# Side-chain requirements for an antibody Fv against RelE

The site examined on RelE, an addiction module toxin from Gammaproteobacteria, posed a mixed chemical problem. Its strands, helices and loops placed hydrophobic side chains beside charged ones, so a binder had to cover nonpolar surface while accommodating polar groups. All structures and mutational effects described here came from computation rather than experiment.

Target sequence: MKKMITIIEFAGFLSQVGNSISPDERDEFITYIANNPEVGDIIPGTGGVRKVRWGSKDKGKSGGVRVIYYFYNESAPIFLLTVYGKGEKENLSPEQKKQISALAQVLKAECKLNRSQHYD

Starting Fv: VH: QVQLVQSGSELKKPGASVRISCKASGYTFTKSIVNWVRQAPGQGLEWMGWIHPGNGRPTYAQAFTGRFVFSLDTSVNTAYLQINSLEAGDTAVYYCARSTQYRFFLFDYWGQGTLVTVSS VL: QSALTQPPSASGSPGQSVTISCTGTSSNWGIILVVSWYQQHPGSAPKLIIYEAVYRISGVPDRFSGSKSGNTASLTVSGLQAEDEADYYCSSTTFTNRSVFGGGTKLTVL

Computed backbone of the complex, before any changes:
């Protein structure tokens, strides 16, 4: 039986996503990541934040995007944290990495707390 | 066009049961969650829980874990809410509402509501 | 008691702007607060108007706008019209895919 996973789009993702991809491409990405939550590579030093490429190869679209997201397990949402275009940057700055790591720690704590309080 | 059509109003005595239907059309029934929402007269909206037609699993808000039963008939694209051992406090309008496929908390289409009146 | 707090009422005259707040009761909602707004006219089902705190649903007039700051989301109705008189609900989700509604705000157009 497939797990049913919801997506939560954070302000950092929402503020950037319209600059990078269309609403239809965004919906396709949401379908993709919901079915492949561990597809992105873990960014070292972030406590489990992942990066995944989208849209450059399957659609013939140039540029594509890199989506930064957090996935704890299938009992919690997938959190879309930010997105940037292929040509904008290859890696997060040390400051961005620190901010994302701090956010991931908060998300992890909330996912653990909610899991321990639920009756399943 | 997406549509959720609910069964008609019910007048019941305390201790009876009622079953409300919610027939879906215009989308793939098995791909979207059906939520149930209560609104007592003059009161706000109260999320009761949901059922996912793709796996048949209900989730109940804590206040609704007893006398309230969600079920489905996927052959006719219909969700059901059964309320057992009716009490006067169950008098309310009951809505079904569809979540978007991957944003489970966005209720984008609603049924017209079903008034259940529980009176001696 | 609701995890989302709204004022019970709000009012404005035609042409004015009114802002309705929605505040989470947990400190962690300020980091991850995902808010939707629903409009409900008397006798009708609620209608989704704003999602992800800021995005209007297609067909919703642009005088409806949403914003978020910290643990508070806001719905602003500018250029207030008589048909905007309705109940407004915010909603959000918990980390375990459970939904919650605010208590609702009755908007009166004077």
């Amino acid at each position: 039986m497939k797990k049913m996973i919801t997506i939560i789009e954070f302000a950092g993702f929402l503020s950037q996503v319209g600059n990078s991809i269309s609403p239809d491409e965004r919906d396709e990405f949401i379908t993709y990541i919901a079915n492949n939550p561990e597809v992105g590579d873990i960014i070292p030093g972030t406590g489990g934040v992942r990066k995944v490429r989208w849209g450059s190869k399957d659609k013939g679209k140039s540029g594509g995007v890199r989506v930064i997201y957090y996935f704890y397990n299938e009992s919690a949402p997938i959190f879309l944290l930010t997105v940037y275009g292929k040509g904008e940057k290859e890696n997060l700055s040390p400051e961005q990495k620190k901010q994302i790591s701090a956010l991931a720690q908060v998300l992890k704590a909330e996912c653990k707390l909610n899991r321990s309080q639920h009756y399943d | 066009q997406v549509q959720l059509v609910q069964s008609g109003s019910e007048l019941k005595k305390p201790g009876a049961s009622v079953r409300i239907s919610c027939k879906a059309s215009g989308y793939t029934f098995t791909k979207s969650i059906v939520n149930w929402v209560r609104q007592a007269p003059g009161q706000g909206l109260e999320w009761m829980g949901w059922i996912h037609p793709g796996n048949g699993r209900p989730t109940y808000a804590q206040a609704f874990t007893g006398r309230f039963v969600f079920s489905l008939d996927t052959s006719v694209n219909t969700a059901y809410l059964q309320i057992n051992s009716l009490e006067a406090g169950d008098t309310a309008v009951y809505y079904c509402a569809r979540s978007t496929q991957y944003r489970f908390f966005l209720f984008d289409y609603w049924g017209q509501g079903t008034l259940v009146t529980v009176s001696s | 008691q609701s995890a989302l707090t709204q004022p019970p009422s709000a009012s404005g005259s035609p042409g004015q702007s009114v802002t309705i707040s929605c505040t989470g009761t947990s400190s962690n909602w300020g980091i991850i607060l995902v808010v939707s707004w629903y409009q409900q006219h008397p006798g009708s089902a609620p209608k989704l108007i704003i999602y992800e705190a800021v995005y209007r649903i297609s067909g919703v007039p642009d005088r409806f706008s949403g914003s978020k700051s910290g643990n508070t989301a806001s719905l602003t109705v500018s250029g207030l019209q008589a048909e905007d008189e309705a109940d407004y609900y915010c909603s959000s989700t918990t980390f375990t895919n459970r939904s919650v509604f605010g208590g609702g705000t009755k908007l009166t157009v004077l």

Binder residues carry the prefix H: (heavy chain) or L: (light chain), and unprefixed residues belong to RelE. Numbering is sequential along each chain.

## Step 1: L:Asn97Gly

Adding L:Asn97Gly to the starting design was predicted to make binding much weaker. In CDR-L3, L:Asn97 had only grazed Thr6 and Pro77, yet the variant could not be placed reliably on RelE. Such light contacts hardly explained the loss, although glycine may have loosened the loop.

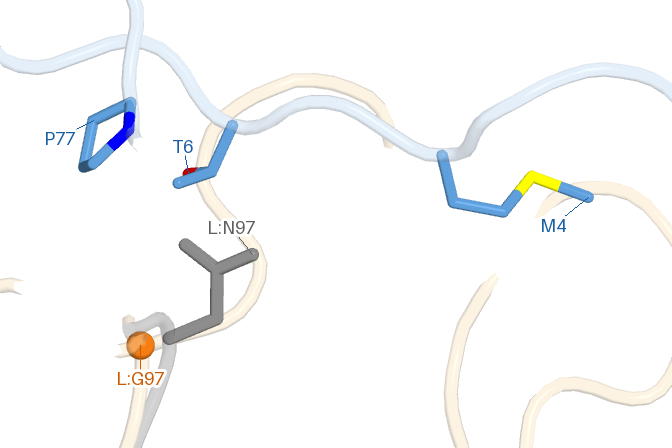
L:Asn97Gly laid onto the earlier pose, with the old side chain in gray, the new residue in orange, and target Met4, Thr6 and Pro77 in blue. Dashes in these pictures mark polar contacts in a single prediction; the text goes by what most predictions agree on, which may be fewer bonds.

## Step 2: H:Phe104Ser

Against the current lead, still the starting design, the H:Phe104Ser variant was expected to bind more weakly. H:Phe104 in CDR-H3 had rested against Met4, Ile5 and Thr6, with a backbone hydrogen bond to Thr6. Serine gave no dependable pose, presumably because a small polar group could not replace the ring's packing.

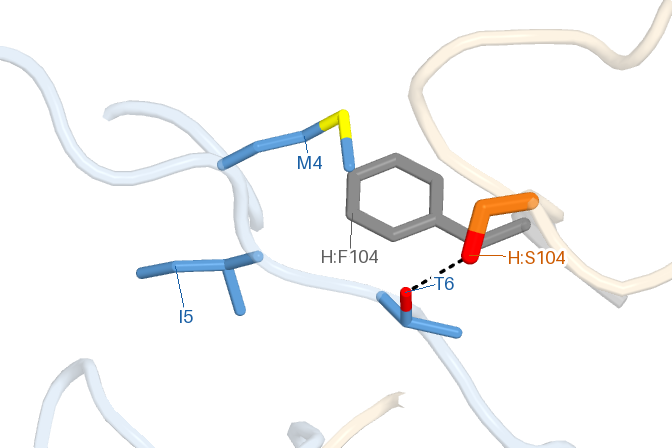
H:Phe104Ser beside target Met4, Ile5 and Thr6.

## Step 3: H:Phe104Gln/L:Asn28Lys/L:Ile32Met

Once H:Phe104Gln/L:Asn28Lys/L:Ile32Met was introduced, the modelled interaction was severely undermined. Besides losing the same ring, the binder changed at two CDR-L1 contacts: L:Asn28 had hydrogen-bonded to Glu110, and L:Ile32 had packed against Phe10. No convincing complex emerged, and the loss could not be assigned to one mutation.

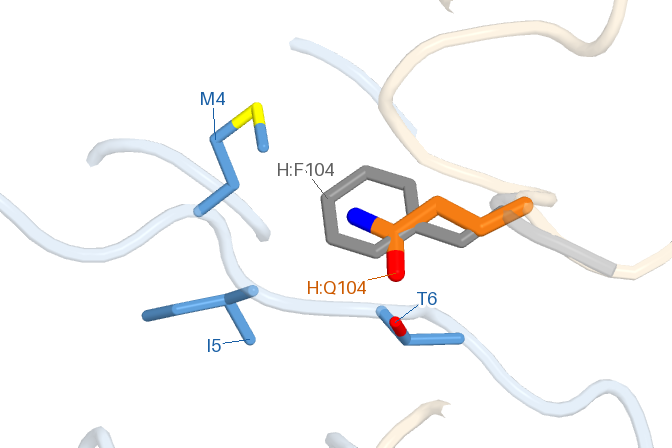
H:Phe104Gln beside target Met4, Ile5 and Thr6.

## Step 4: H:Gln101Arg

Adding H:Gln101Arg was predicted to weaken binding. H:Gln101 in CDR-H3 had made no persistent contact with RelE, and the variant's placement was uncertain, so the contacts offered no explanation.

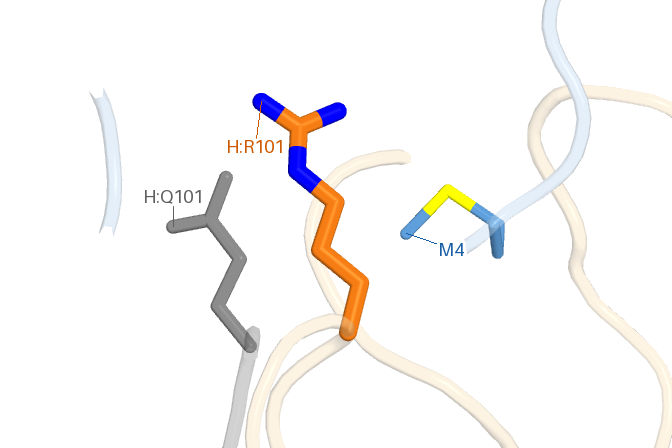
H:Gln101Arg with target Met4.

## Step 5: H:Phe105Asp

Relative to the current lead, the H:Phe105Asp variant was computed to bind far more weakly. This CDR-H3 phenylalanine had only brushed Thr6 and Ile8, but aspartate left the binding mode unresolved. A carboxylate may have been costly to bury near Ile8, or the ring may have supported the loop.

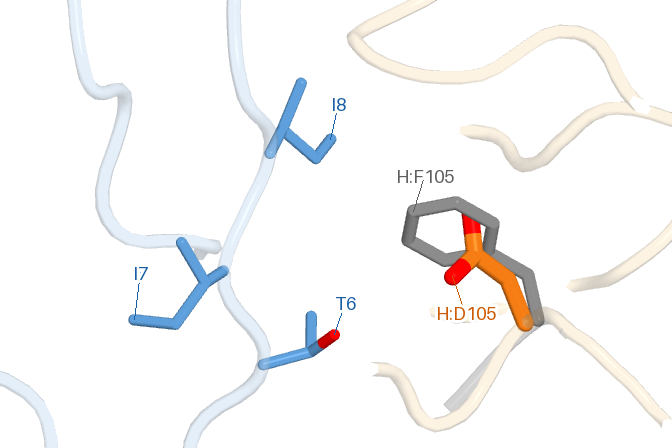
H:Phe105Asp laid onto the earlier pose, with target Thr6, Ile7 and Ile8.

## Step 6: H:Asn55Tyr/H:Arg103Ala/L:Asn28Val

With H:Asn55Tyr/H:Arg103Ala/L:Asn28Val in place, the predicted interaction was greatly weakened. H:Asn55 in CDR-H2 had lain at the fringe of Met1 and Met4, whereas H:Arg103 in CDR-H3 had formed a salt bridge with Glu9. Alanine could not keep that bridge, nor could valine's side chain hydrogen-bond to Glu110. Any of the three mutations might have accounted for the lack of a reliable pose.

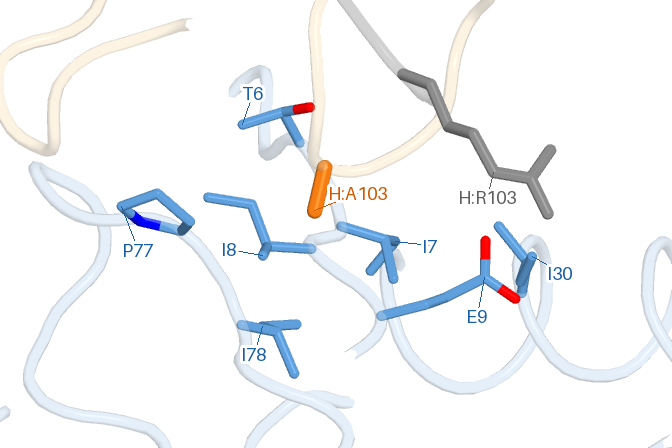
H:Arg103Ala laid onto the earlier pose, with target residues including Glu9 and Ile30.

## Step 7: H:His52Ile/H:Phe104Gln/L:Phe95Met

Adding H:His52Ile/H:Phe104Gln/L:Phe95Met was expected to make binding much weaker. H:His52 in CDR-H2 had shared Met4 with H:Phe104, while L:Phe95 in CDR-L3 had covered Phe79, Leu107, Glu110 and Asn114. The variant had no well-defined orientation. Removing three rings probably cost packing, but their contributions were not separated.

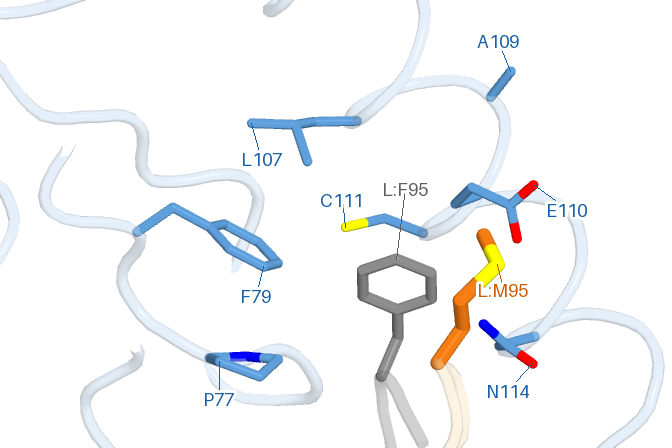
L:Phe95Met laid onto the earlier pose, with target residues including Phe79, Leu107, Glu110 and Asn114.

## Step 8: H:Phe105Leu

Compared with the current lead, the H:Phe105Leu variant was predicted to bind more weakly. Leucine kept a nonpolar group where the ring had skimmed Thr6 and Ile8, yet gave no trustworthy pose. The loss was milder than with aspartate, suggesting that both hydrophobicity and the ring's size or shape mattered.

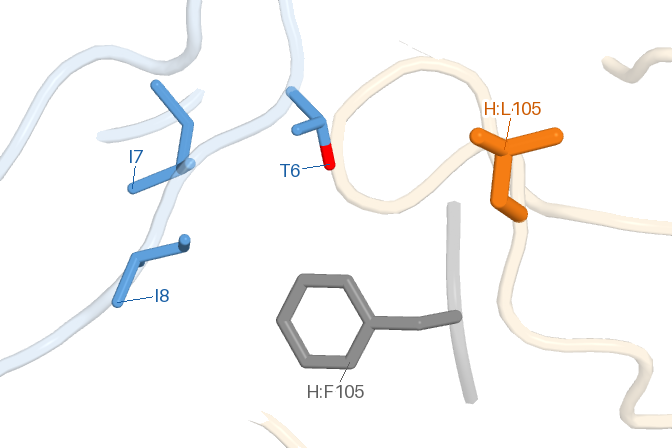
H:Phe105Leu beside target Thr6, Ile7 and Ile8.

## Step 9: L:Arg98Ile

Once L:Arg98Ile was made, the computed interaction was badly undermined. L:Arg98 in CDR-L3 had no stable partner on RelE, and the variant could not be positioned with confidence. The cause may have been indirect, such as a branched hydrophobic residue distorting the loop.

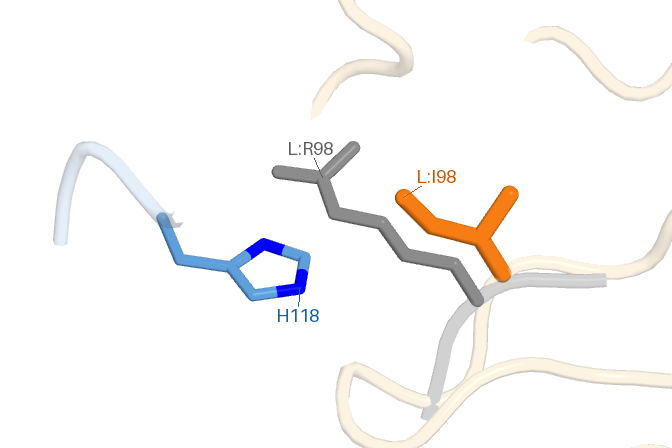
L:Arg98Ile laid onto the earlier pose, with target His118.

## Step 10: L:Ile32Leu/L:Val34Pro/L:Ile57Pro

Adding L:Ile32Leu/L:Val34Pro/L:Ile57Pro was predicted to make binding tighter, and this variant became the current lead. In CDR-L1, L:Leu32 kept the packing against Phe10 and gained a backbone-to-backbone hydrogen bond with Ala11, while L:Pro34 retained valine's contact with Ile8. Neither L:Ile57 nor L:Pro57, in CDR-L2, engaged RelE steadily.

Elsewhere, L:Phe95 gained Phe10 and Val106, and L:Asn97 settled against Thr6, although H:Tyr102 lost its hydrogen bond to Asn35. Proline restricts the backbone and may have helped to shape CDR-L1, but no mutation was tested alone.

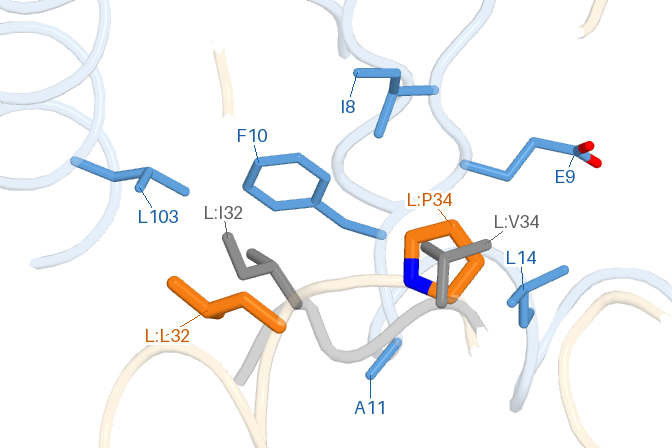
L:Ile32Leu/L:Val34Pro, with the old binder laid onto the new pose, near target Ile8, Phe10, Ala11 and Leu14.

## Step 11: L:Phe95Val

Against the new lead, the L:Phe95Val variant was expected to bind more tightly, and it was carried forward. Valine gave up Val106 but still met Phe10, Phe79, Leu107 and Glu110, and L:Trp29 now packed against Glu110. A compact hydrophobic side chain apparently sufficed for this patch and may have let neighbouring residues approach.

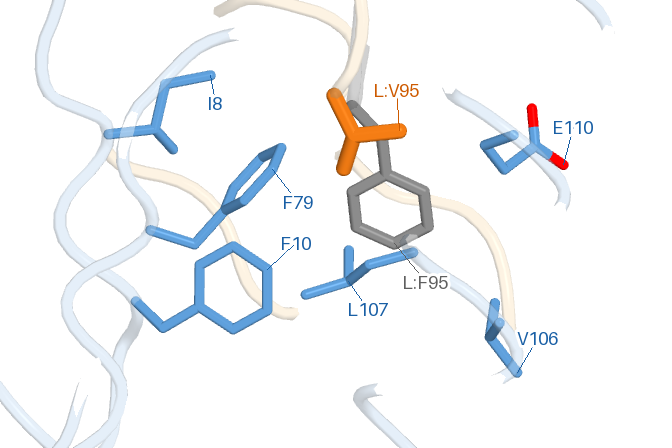
L:Phe95Val among target Ile8, Phe10, Phe79, Val106, Leu107 and Glu110.

## Step 12: L:Arg98Asn

Once L:Arg98Asn was made, the modelled interaction was essentially preserved, and the current lead kept its arginine. That residue had by now made glancing contact with Asn114. Asparagine made no lasting contact, and the packing of L:Asn97 against Thr6 lapsed. Although isoleucine had been tested on an earlier design, the contrast suggested that polarity or backbone preference mattered more than charge.

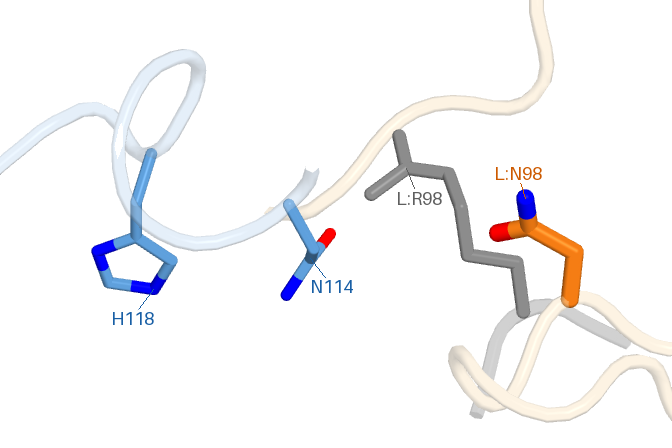
L:Arg98Asn with target Asn114 and His118.

## Step 13: L:Thr96Ser

Adding L:Thr96Ser was predicted to weaken binding, so threonine was retained. L:Thr96 in CDR-L3 had packed against Asn114, whereas serine only grazed Asn114 and Ser75, and L:Trp29 lost its contact with Glu110. Since both residues carry a hydroxyl, threonine's methyl group probably supplied the better fit.

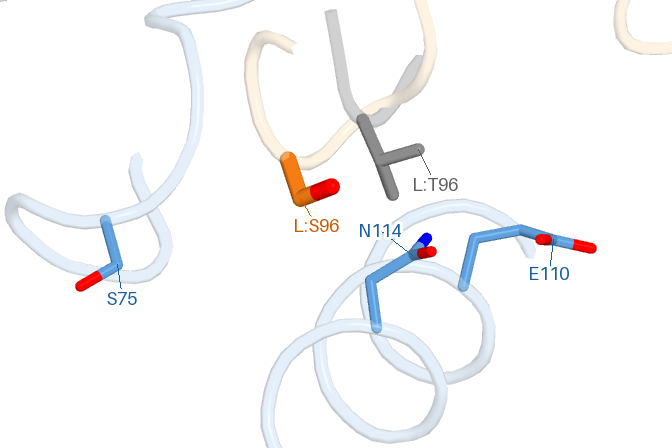
L:Thr96Ser with target Ser75, Glu110 and Asn114.

## Step 14: L:Tyr55Lys

Relative to the current lead, the L:Tyr55Lys variant was computed to bind more tightly, and it was adopted. L:Tyr55 in CDR-L2, originally against Leu14, had by this stage packed against Arg26 and hydrogen-bonded to it. Lysine instead placed a positive charge near that arginine, and the contact between L:Trp29 and Glu110 was lost. These changes did not explain the gain.

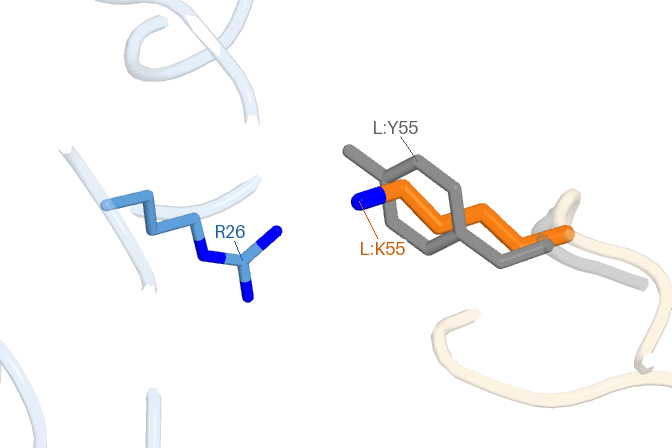
L:Tyr55Lys beside target Arg26.

## The resulting design

The best design carried L:Ile32Leu/L:Val34Pro/L:Tyr55Lys/L:Ile57Pro/L:Phe95Val and an unchanged heavy chain. Its interface was modelled with confidence, and it was predicted to bind far more tightly than the starting Fv.

Final sequences: VH: QVQLVQSGSELKKPGASVRISCKASGYTFTKSIVNWVRQAPGQGLEWMGWIHPGNGRPTYAQAFTGRFVFSLDTSVNTAYLQINSLEAGDTAVYYCARSTQYRFFLFDYWGQGTLVTVSS VL: QSALTQPPSASGSPGQSVTISCTGTSSNWGILLPVSWYQQHPGSAPKLIIYEAVKRPSGVPDRFSGSKSGNTASLTVSGLQAEDEADYYCSSTTVTNRSVFGGGTKLTVL

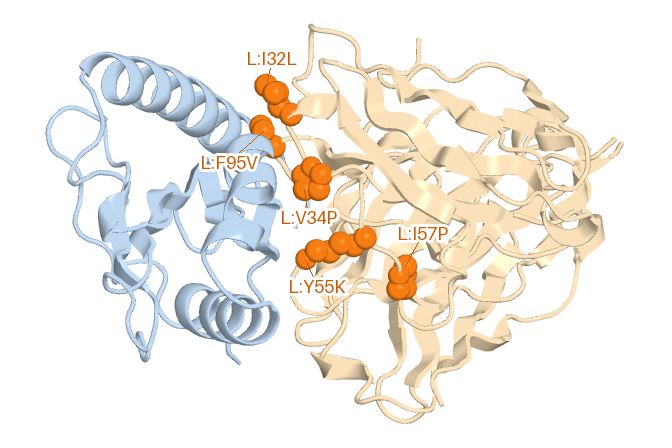
The final complex, with RelE in pale blue, the binder in pale orange and the mutated side chains as orange spheres.

## What RelE favored in a binder

The predictions favored an aromatic CDR-H3 along the target's N-terminal segment. H:Tyr102 made backbone hydrogen bonds with Thr6 and Ile7 and lay against Ile30, Thr31 and Ala34, while H:Phe104 covered Met4 to Thr6 and H:Phe105 met Ile8. H:Arg103 paired with Glu9 and H:His52 touched Met4, although neither was varied alone.

In the light chain, they favored a compact hydrophobic residue, L:Val95, against Phe79 and Leu107, with L:Thr96 against Asn114. L:Leu32, hydrogen-bonded to Ala11, and L:Pro34, finally against Glu9 and Leu14, were supported only as a set with L:Pro57. L:Lys55 was preferred to tyrosine despite nearby Arg26, which formed a salt bridge with L:Glu52 in the final model.

The predictions argued against polar replacements for either CDR-H3 phenylalanine, and even against leucine for H:Phe105. They also disfavored H:Gln101Arg, L:Asn97Gly and L:Arg98Ile, a warning that loop residues with little target contact were not necessarily free to change.